Interviewer: How does a small protein hold on to a surface that mixes greasy side chains, charges and exposed backbone, when any polar group it buries needs a new partner?

Designer: That is the problem posed by this site on SecB, a protein-export chaperone, here from Bacillaceae. Every structure and binding effect we discuss is a computed prediction, with no laboratory measurement behind it.

Interviewer: The target's sequence is: MAGLIFEDYIVKELFFKKNIDFNQTDSVNLSTNFQCRISIQEVYATVELTCTLGELEDKASPFAIKVVLEGKFEFNDRESEDVSFESYLLNNAIAILFPYLRMLISDLLSRSNEFPTLNLPVINVAKMLQENNSIKISYD

The 63-residue minibinder starts as: MKIVLKGGKWYYQFEDKDDLIEFGKEYYDEFEDEDDLDDEELFEKILEYLEENSNLVIEFLNQ

This is the structural model for those sequences.
């Protein structure tokens, strides 16, 4: 924690759209996808976390949601305890941002006033992203 | 791992108990290398954790 400084985050996208072509009446599988982009310049980094739920091209999907948020982080090398900046970003930064992403998704869906509240489970999203090869890192 | 809407509720579907255990070991650091608990104890702890940290109903397709 002391080796990683979280400054703040911004919301880049809040998207909800009801799928008017939705024609399923029984149970509905909701597709989920997470992606992460990390941009590093020296001791500063941005971490962009994206979640999509549903898709409008799928008639079995009742809606589509996309949320994109971006956190700004700084590396404090003197307090890093031999942990690299990349390791802090891949694990701790993502873990810091995920609660905000969960809140934004829940709030966005609830405002439709049509579907029950959805609180995505607390999970280690960093591991999920890594296993799915869904983290891209770039150096500026 | 599947998120399903039915009957006005959100469900998180697993095949069976082993599927939930594998999920917990994979995605929860607290359970990743847990060798001190038998499968029944591990299942109960992971299920409790998941139920406490989401509002989805946990269900098993093959019981």
């Amino acid at each position: 924690m002391a080796g990683l400084i979280f400054e703040d985050y911004i919301v880049k996208e809040l998207f909800f759209k009801k799928n008017i072509d939705f024609n399923q009446t029984d149970s509905v599988n909701l597709s989920t996808n997470f992606q992460c982009r990390i941009s590093i310049q020296e001791v500063y980094a941005t971490v962009e976390l994206t979640c999509t739920l549903g898709e409008l091209e799928d008639k079995a999907s009742p809606f589509a949601i996309k949320v994109v948020l971006e956190g700004k982080f700084e590396f404090n090398d003197r307090e890093s305890e031999d942990v690299s900046f990349e390791s802090y970003l891949l694990n701790n930064a993502i873990a810091i941002l995920f609660p905000y992403l969960r809140m934004l998704i829940s709030d966005l869906l609830s405002r439709s006033n049509e579907f029950p509240t959805l609180n995505l489970p607390v999970i280690n999203v960093a591991k999920m992203l890594q296993e799915n090869n869904s983290i891209k890192i770039s150096y500026d | 791992m599947k998120i399903v809407l039915k009957g006005g509720k959100w469900y998180y579907q697993f095949e069976d108990k082993d599927d939930l255990i594998e999920f917990g070991k994979e995605y929860y650091d607290e359970f990743e290398d847990e060798d001190d608990l038998d499968d029944e104890e591990l299942f109960e702890k992971i299920l409790e954790y998941l139920e406490e940290n989401s509002n989805l109903v946990i269900e098993f397709l093959n019981q």

With that as the baseline, what does arginine in place of the binder's Lys9 do?

Designer: It is expected to hurt. This second-strand position stays positively charged, and neither design can be placed reliably on SecB, so contacts offer no explanation.

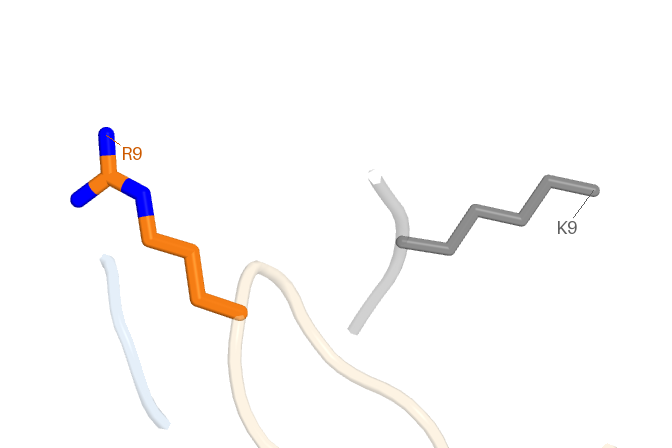
Arginine in place of Lys9, with the old binder overlaid on the new pose and no target residue near enough to draw; close-ups show old side chains in gray, new ones in orange and target residues in blue. Only one of the repeated predictions is pictured each time, with dashes for its possible hydrogen bonds; some don't hold up in repeat predictions, and the text doesn't count them.

Interviewer: What about glycine in place of Asn55, in a binder loop?

Designer: That should hurt as well. Glycine removes a polar side chain and may loosen the loop, but the docking is uncertain before and after.

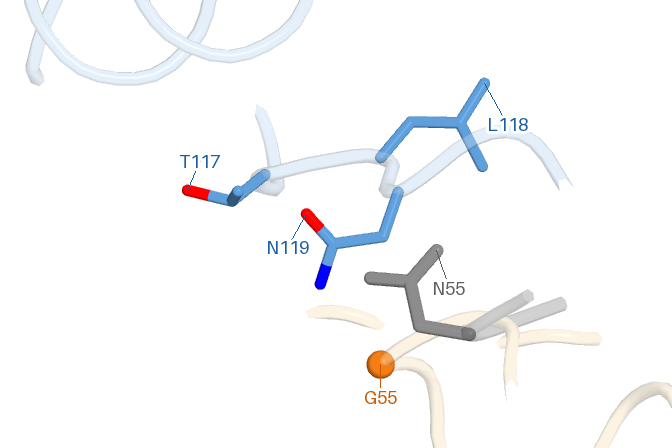
Glycine in place of Asn55, with the target's Thr117, Leu118 and Asn119.

Interviewer: And proline in place of Tyr12?

Designer: The prediction is that it hurts. Proline lacks the backbone NH used in strand pairing, so it might disturb the binder's second strand. Neither design has a dependable pose to check that against.

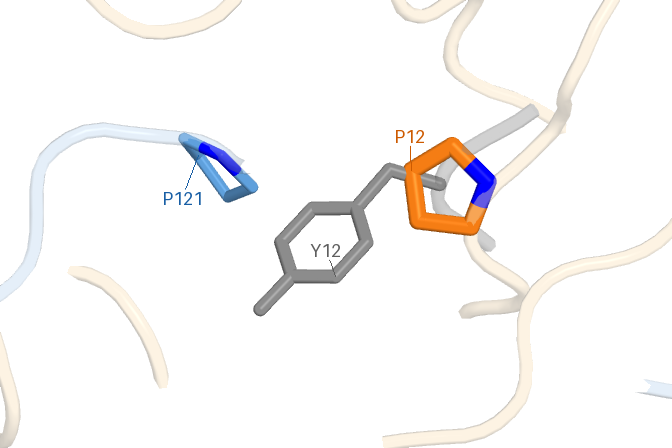
Proline in place of Tyr12, with the target's Pro121.

Interviewer: How does methionine fare in place of Asn53, in the binder's second helix?

Designer: Little change is expected. The baseline has no settled placement, whereas this variant rests methionine against the target's Val122. That greasy contact brings no clear gain, and it is not kept.

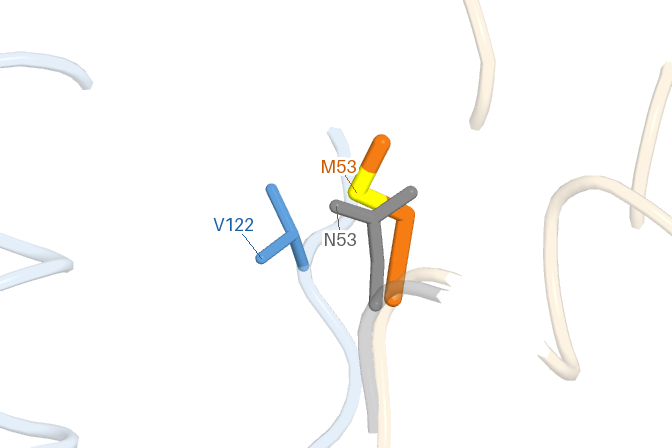
Methionine in place of Asn53, with the target's Val122.

Interviewer: Suppose phenylalanine goes in place of Trp10, on the second strand.

Designer: I would expect that to hurt. The ring shrinks and loses its hydrogen-bonding NH, though with both poses uncertain I cannot name a lost contact.

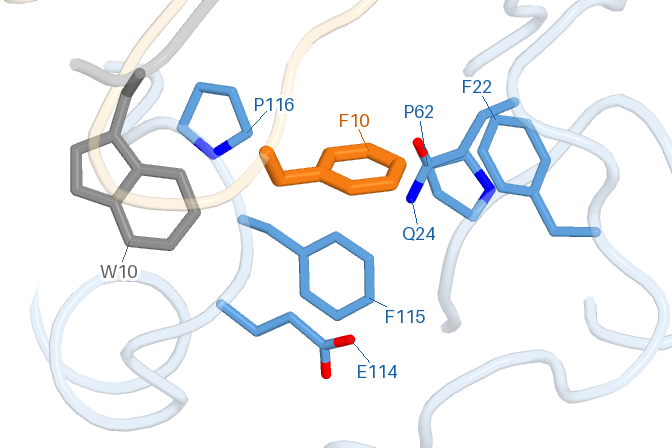
Phenylalanine in place of Trp10, with the old binder overlaid on the new pose and the target's Phe22, Gln24, Pro62, Glu114, Phe115 and Pro116.

Interviewer: What of methionine in place of Ile3, on the first strand?

Designer: It should make little difference. A branched hydrophobic side chain becomes a flexible one of similar size, and the binder still finds no convincing position.

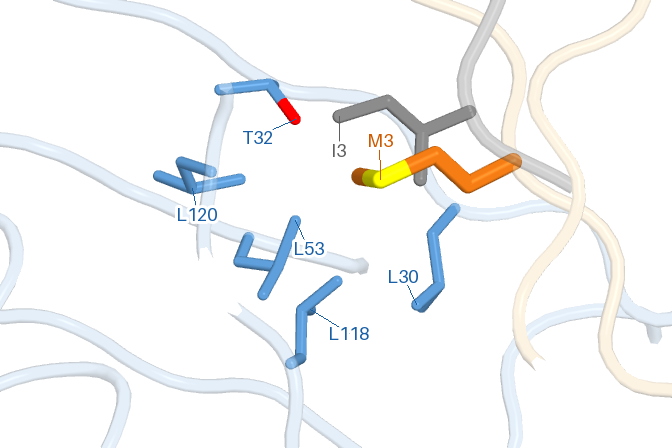
Methionine in place of Ile3, with the target's Leu30, Thr32, Leu53, Leu118 and Leu120.

Interviewer: And tyrosine in place of Glu26, in the first helix?

Designer: The expected effect is neutral. Unlike the baseline, this variant shows definite contacts: the tyrosine touches and hydrogen-bonds to the target's Glu131, while its backbone bonds to the target's Lys127. A neutral residue seems a sensible neighbor for an acid, yet no advantage emerges, so Glu26 stays.

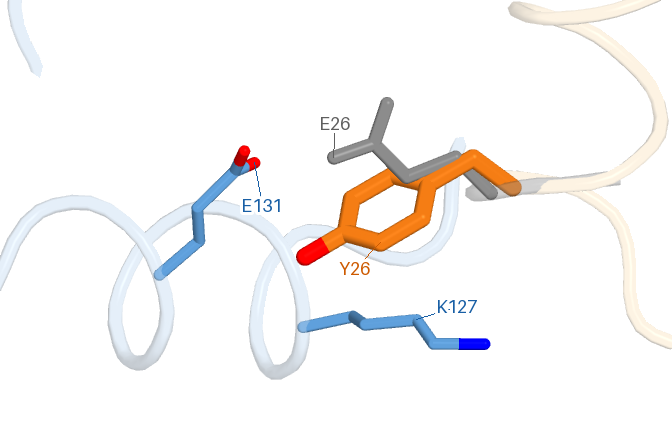
Tyrosine in place of Glu26, with the target's Lys127 and Glu131.

Interviewer: What happens with tyrosine in place of Trp10?

Designer: It is expected to hurt, again without a trustworthy pose on either side. Tyrosine can donate a hydrogen bond, so its sharing phenylalanine's fate suggests that tryptophan's size or exact geometry matters.

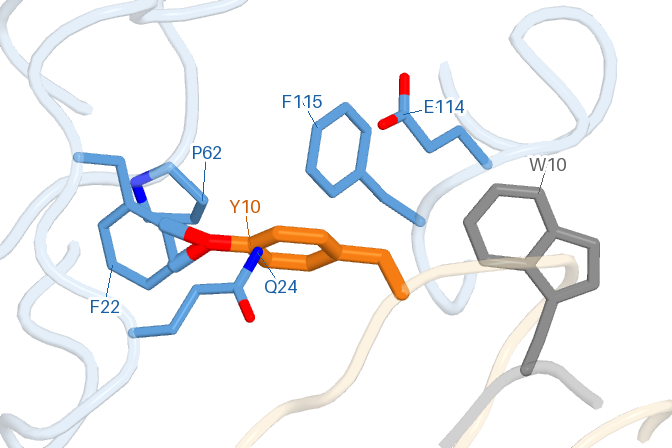
Tyrosine in place of Trp10, with the old binder overlaid on the new pose and the target's Phe22, Gln24, Pro62, Glu114 and Phe115.

Interviewer: Take isoleucine in place of Asn55.

Designer: That is predicted to neither help nor hurt. The loop tolerates a hydrophobic residue better than it does glycine, but the docking remains unresolved and asparagine stays.

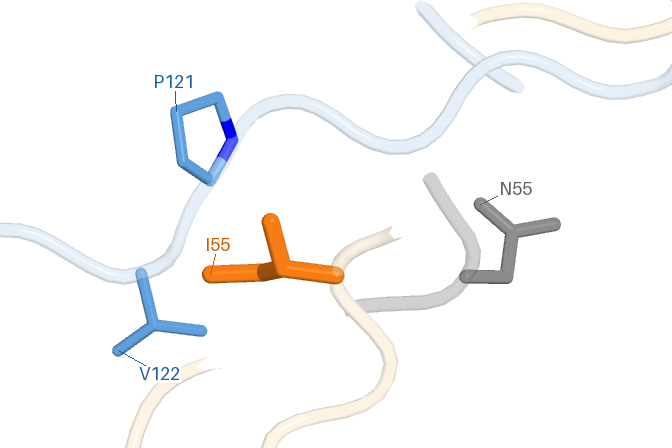
Isoleucine in place of Asn55, with the old binder overlaid on the new pose and the target's Pro121 and Val122.

Interviewer: How about lysine in place of Val4, on the first strand?

Designer: Expect it to hurt. A compact residue that favors strands gives way to a long, charged one. There are no reliable contacts to compare.

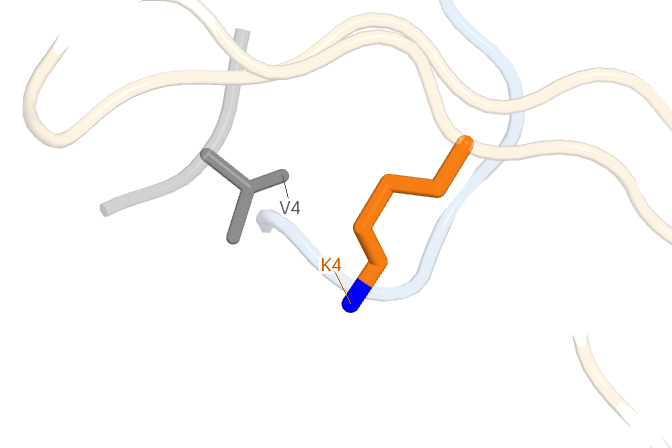
Lysine in place of Val4, with the old binder overlaid on the new pose and no target residue near enough to draw.

Interviewer: And isoleucine in place of that same valine?

Designer: This too should hurt, with the placement still in doubt. Isoleucine is uncharged and suits strands, so charge cannot explain both results. Perhaps the position has little room for anything larger than valine.

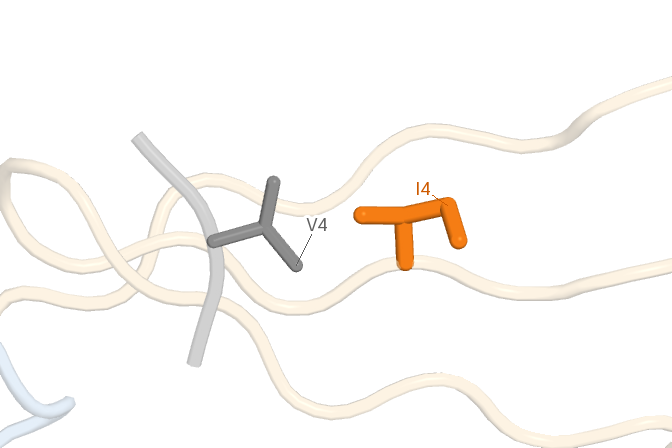
Isoleucine in place of Val4, with the old binder overlaid on the new pose and no target residue near enough to draw.

Interviewer: What does serine do in place of Asn53?

Designer: It is expected to help, and this variant becomes the baseline. Where the starting design has no settled pose, Ser53 now nestles against the target's Val122 and hydrogen-bonds to that residue's backbone. The serine's own backbone bonds to the target's Arg102. Methionine also reaches Val122 without benefit, so I infer that the position suits a short polar group that can approach the backbone closely.

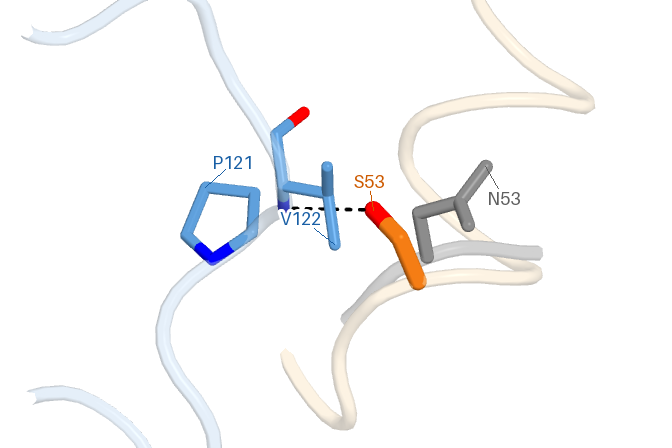
Serine in place of Asn53, with the target's Pro121 and Val122.

Interviewer: On that baseline, what about aspartate in place of Asn55?

Designer: The replacement is predicted to hurt. Asn55 hydrogen-bonds to the backbone of the target's Thr117 and Asn119, lies against Leu118 and Asn119, and pairs its own backbone with that of Asn119. With aspartate, the pose becomes unreliable. The shapes are alike, but aspartate cannot donate hydrogen bonds to backbone carbonyls, which may be the trouble. Isoleucine cannot either, but its neutral result comes from a design with no stable pose to lose.

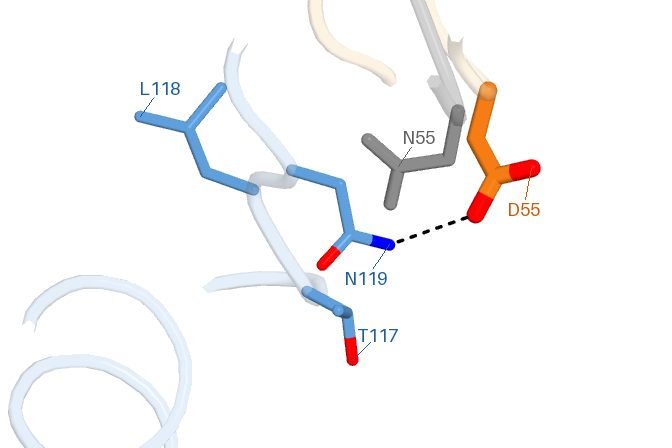
Aspartate in place of Asn55, with the target's Thr117, Leu118 and Asn119.

Interviewer: And aspartate in place of Ser54, next door in the loop?

Designer: It is expected to hurt. Serine sits against the target's Pro121, whereas aspartate contacts Val122 and hydrogen-bonds to its backbone. Elsewhere the binder's Met1 gains contact with Pro121, its Leu5 with the target's Val28, and its Tyr12 with the backbone of Asn119. However, the binder's Glu26 and Tyr27 lose contacts with Glu131, and its Tyr28 loses a bond to the Val122 backbone. The interface appears to shift, giving up more than it gains.

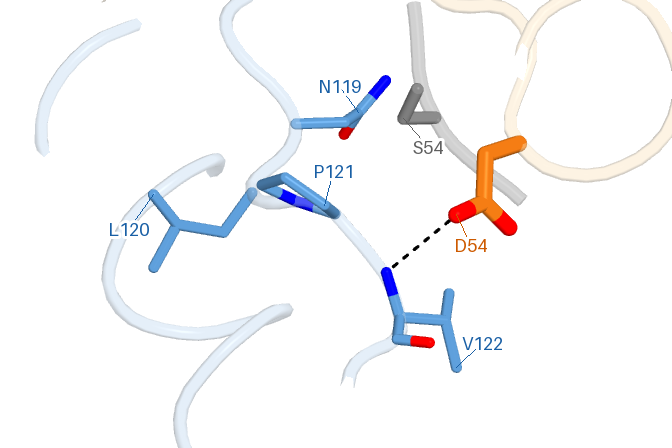
Aspartate in place of Ser54, with the target's Asn119, Leu120, Pro121 and Val122.

Interviewer: What comes of phenylalanine in place of Ile3?

Designer: This one should help, and it is carried forward. Isoleucine's only contact is a backbone pairing with Leu30 on the target's strand. Phenylalanine keeps that and lays its ring against the target's Thr32, Leu118 and Leu120. The binder's Met1 also gains backbone bonds to Thr32 and contact with Pro121, although its Asn55 loses the backbone pairing with Asn119 and its Leu56 leaves Leu118. The ring probably covers a hydrophobic patch that isoleucine cannot reach. Methionine's lack of effect fits that idea, though it comes from the earlier baseline.

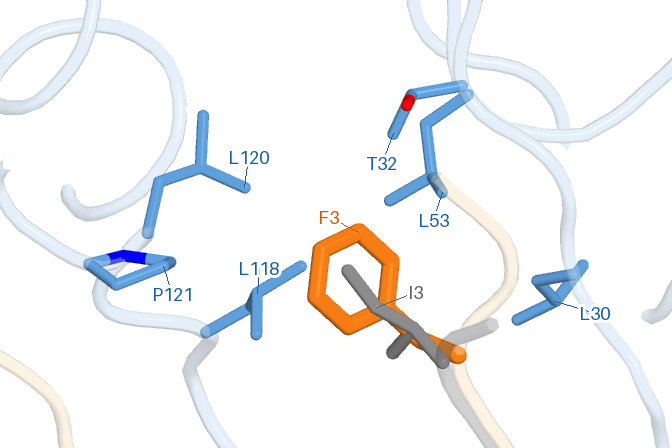
Phenylalanine in place of Ile3, with the target's Leu30, Thr32, Leu53, Leu118, Leu120 and Pro121.

Interviewer: How does methionine do in place of Leu56, in the binder's loop?

Designer: It is expected to hurt badly. Leucine touches the target's Pro121, and methionine reaches both Pro121 and Leu118. Meanwhile the binder's Phe3 trades Leu118 for Pro121, and its Trp10 loses a hydrogen bond to the backbone of the target's Thr117. My inference is that the longer side chain competes for space and unsettles both aromatic residues. Leucine stays.

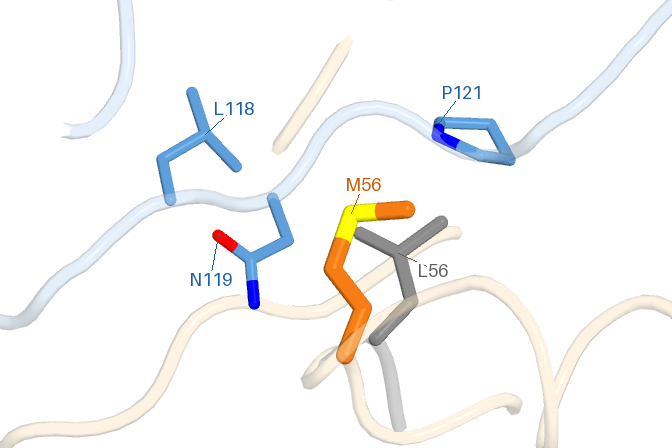
Methionine in place of Leu56, with the target's Leu118, Asn119 and Pro121.

Interviewer: What about isoleucine in place of Tyr28, in the loop after the first helix?

Designer: The predictions say it helps, making this the new baseline. Tyrosine leans on the target's Ile123 and hydrogen-bonds to the Val122 backbone, while isoleucine only grazes Ile123. The binder's Tyr49 now bonds to that backbone instead. The binder's Tyr27 loses contact with Ile123, and its Asp29 loses a salt bridge to the target's Lys127. Removing a bulky ring may let Tyr49 settle in, but the contacts alone do not explain the gain.

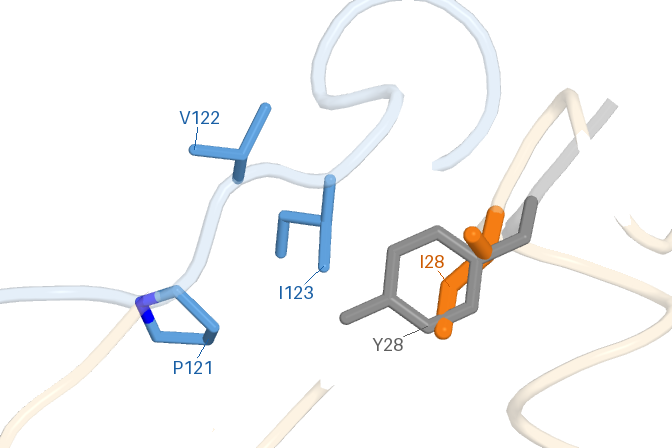
Isoleucine in place of Tyr28, with the target's Pro121, Val122 and Ile123.

Interviewer: And tryptophan in place of Tyr11, on the second strand?

Designer: No real change is expected, so tyrosine remains. Neither ring makes lasting contact with SecB, which probably explains the indifference.

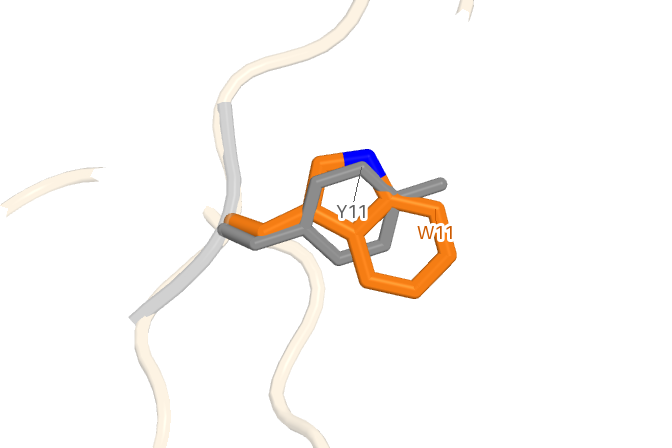
Tryptophan in place of Tyr11, with no target residue near enough to draw.

Interviewer: Which design comes out best overall?

Designer: The one carrying Ser53, Phe3 and Ile28. It is predicted to be far better than the start, with a confidently modelled interface. Its sequence is: MKFVLKGGKWYYQFEDKDDLIEFGKEYIDEFEDEDDLDDEELFEKILEYLEESSNLVIEFLNQ

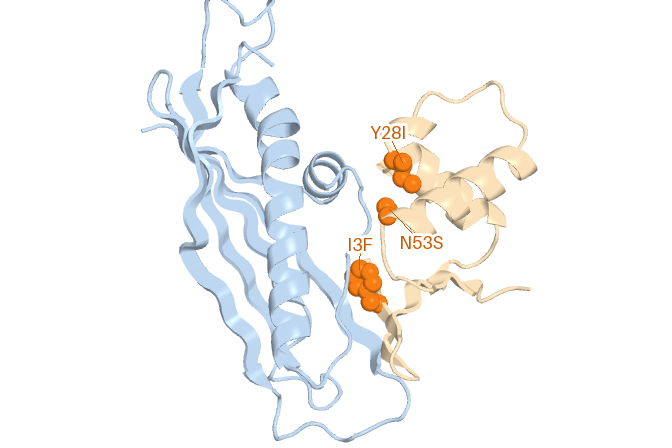
The whole final complex, with the target in pale blue, the binder in pale orange and side chains that differ from the start as orange spheres.

Interviewer: So what does this target want from a binder?

Designer: The predictions favor a strand whose backbone pairs with the target's, joining binder residues 1, 3 and 5 to Thr32, Leu30 and Val28. Beside it they favor large aromatic side chains. Phe3 covers the target's Leu118 and Leu120, while Trp10 meets Leu30, Phe63, Pro116 and Leu118 and hydrogen-bonds to the backbone of Pro116 and Thr117.

Along the target's loop, they favor neutral hydrogen-bonding groups: the binder's Ser53 and Tyr49 at the Val122 backbone, and its Asn55 at Thr117 and Asn119. Ser54 and Leu56 sit against the target's Pro121, and position 28 does better with isoleucine than tyrosine. At the target's helix, the binder's Tyr27 contacts Met128 and Glu131, and its Glu32 forms a salt bridge with Lys127, though neither is tested by replacement.

They argue against aspartate at binder positions 54 and 55, smaller rings at 10, proline at 12 and, most strongly, methionine at 56, where an added contact seems to come at the expense of better ones.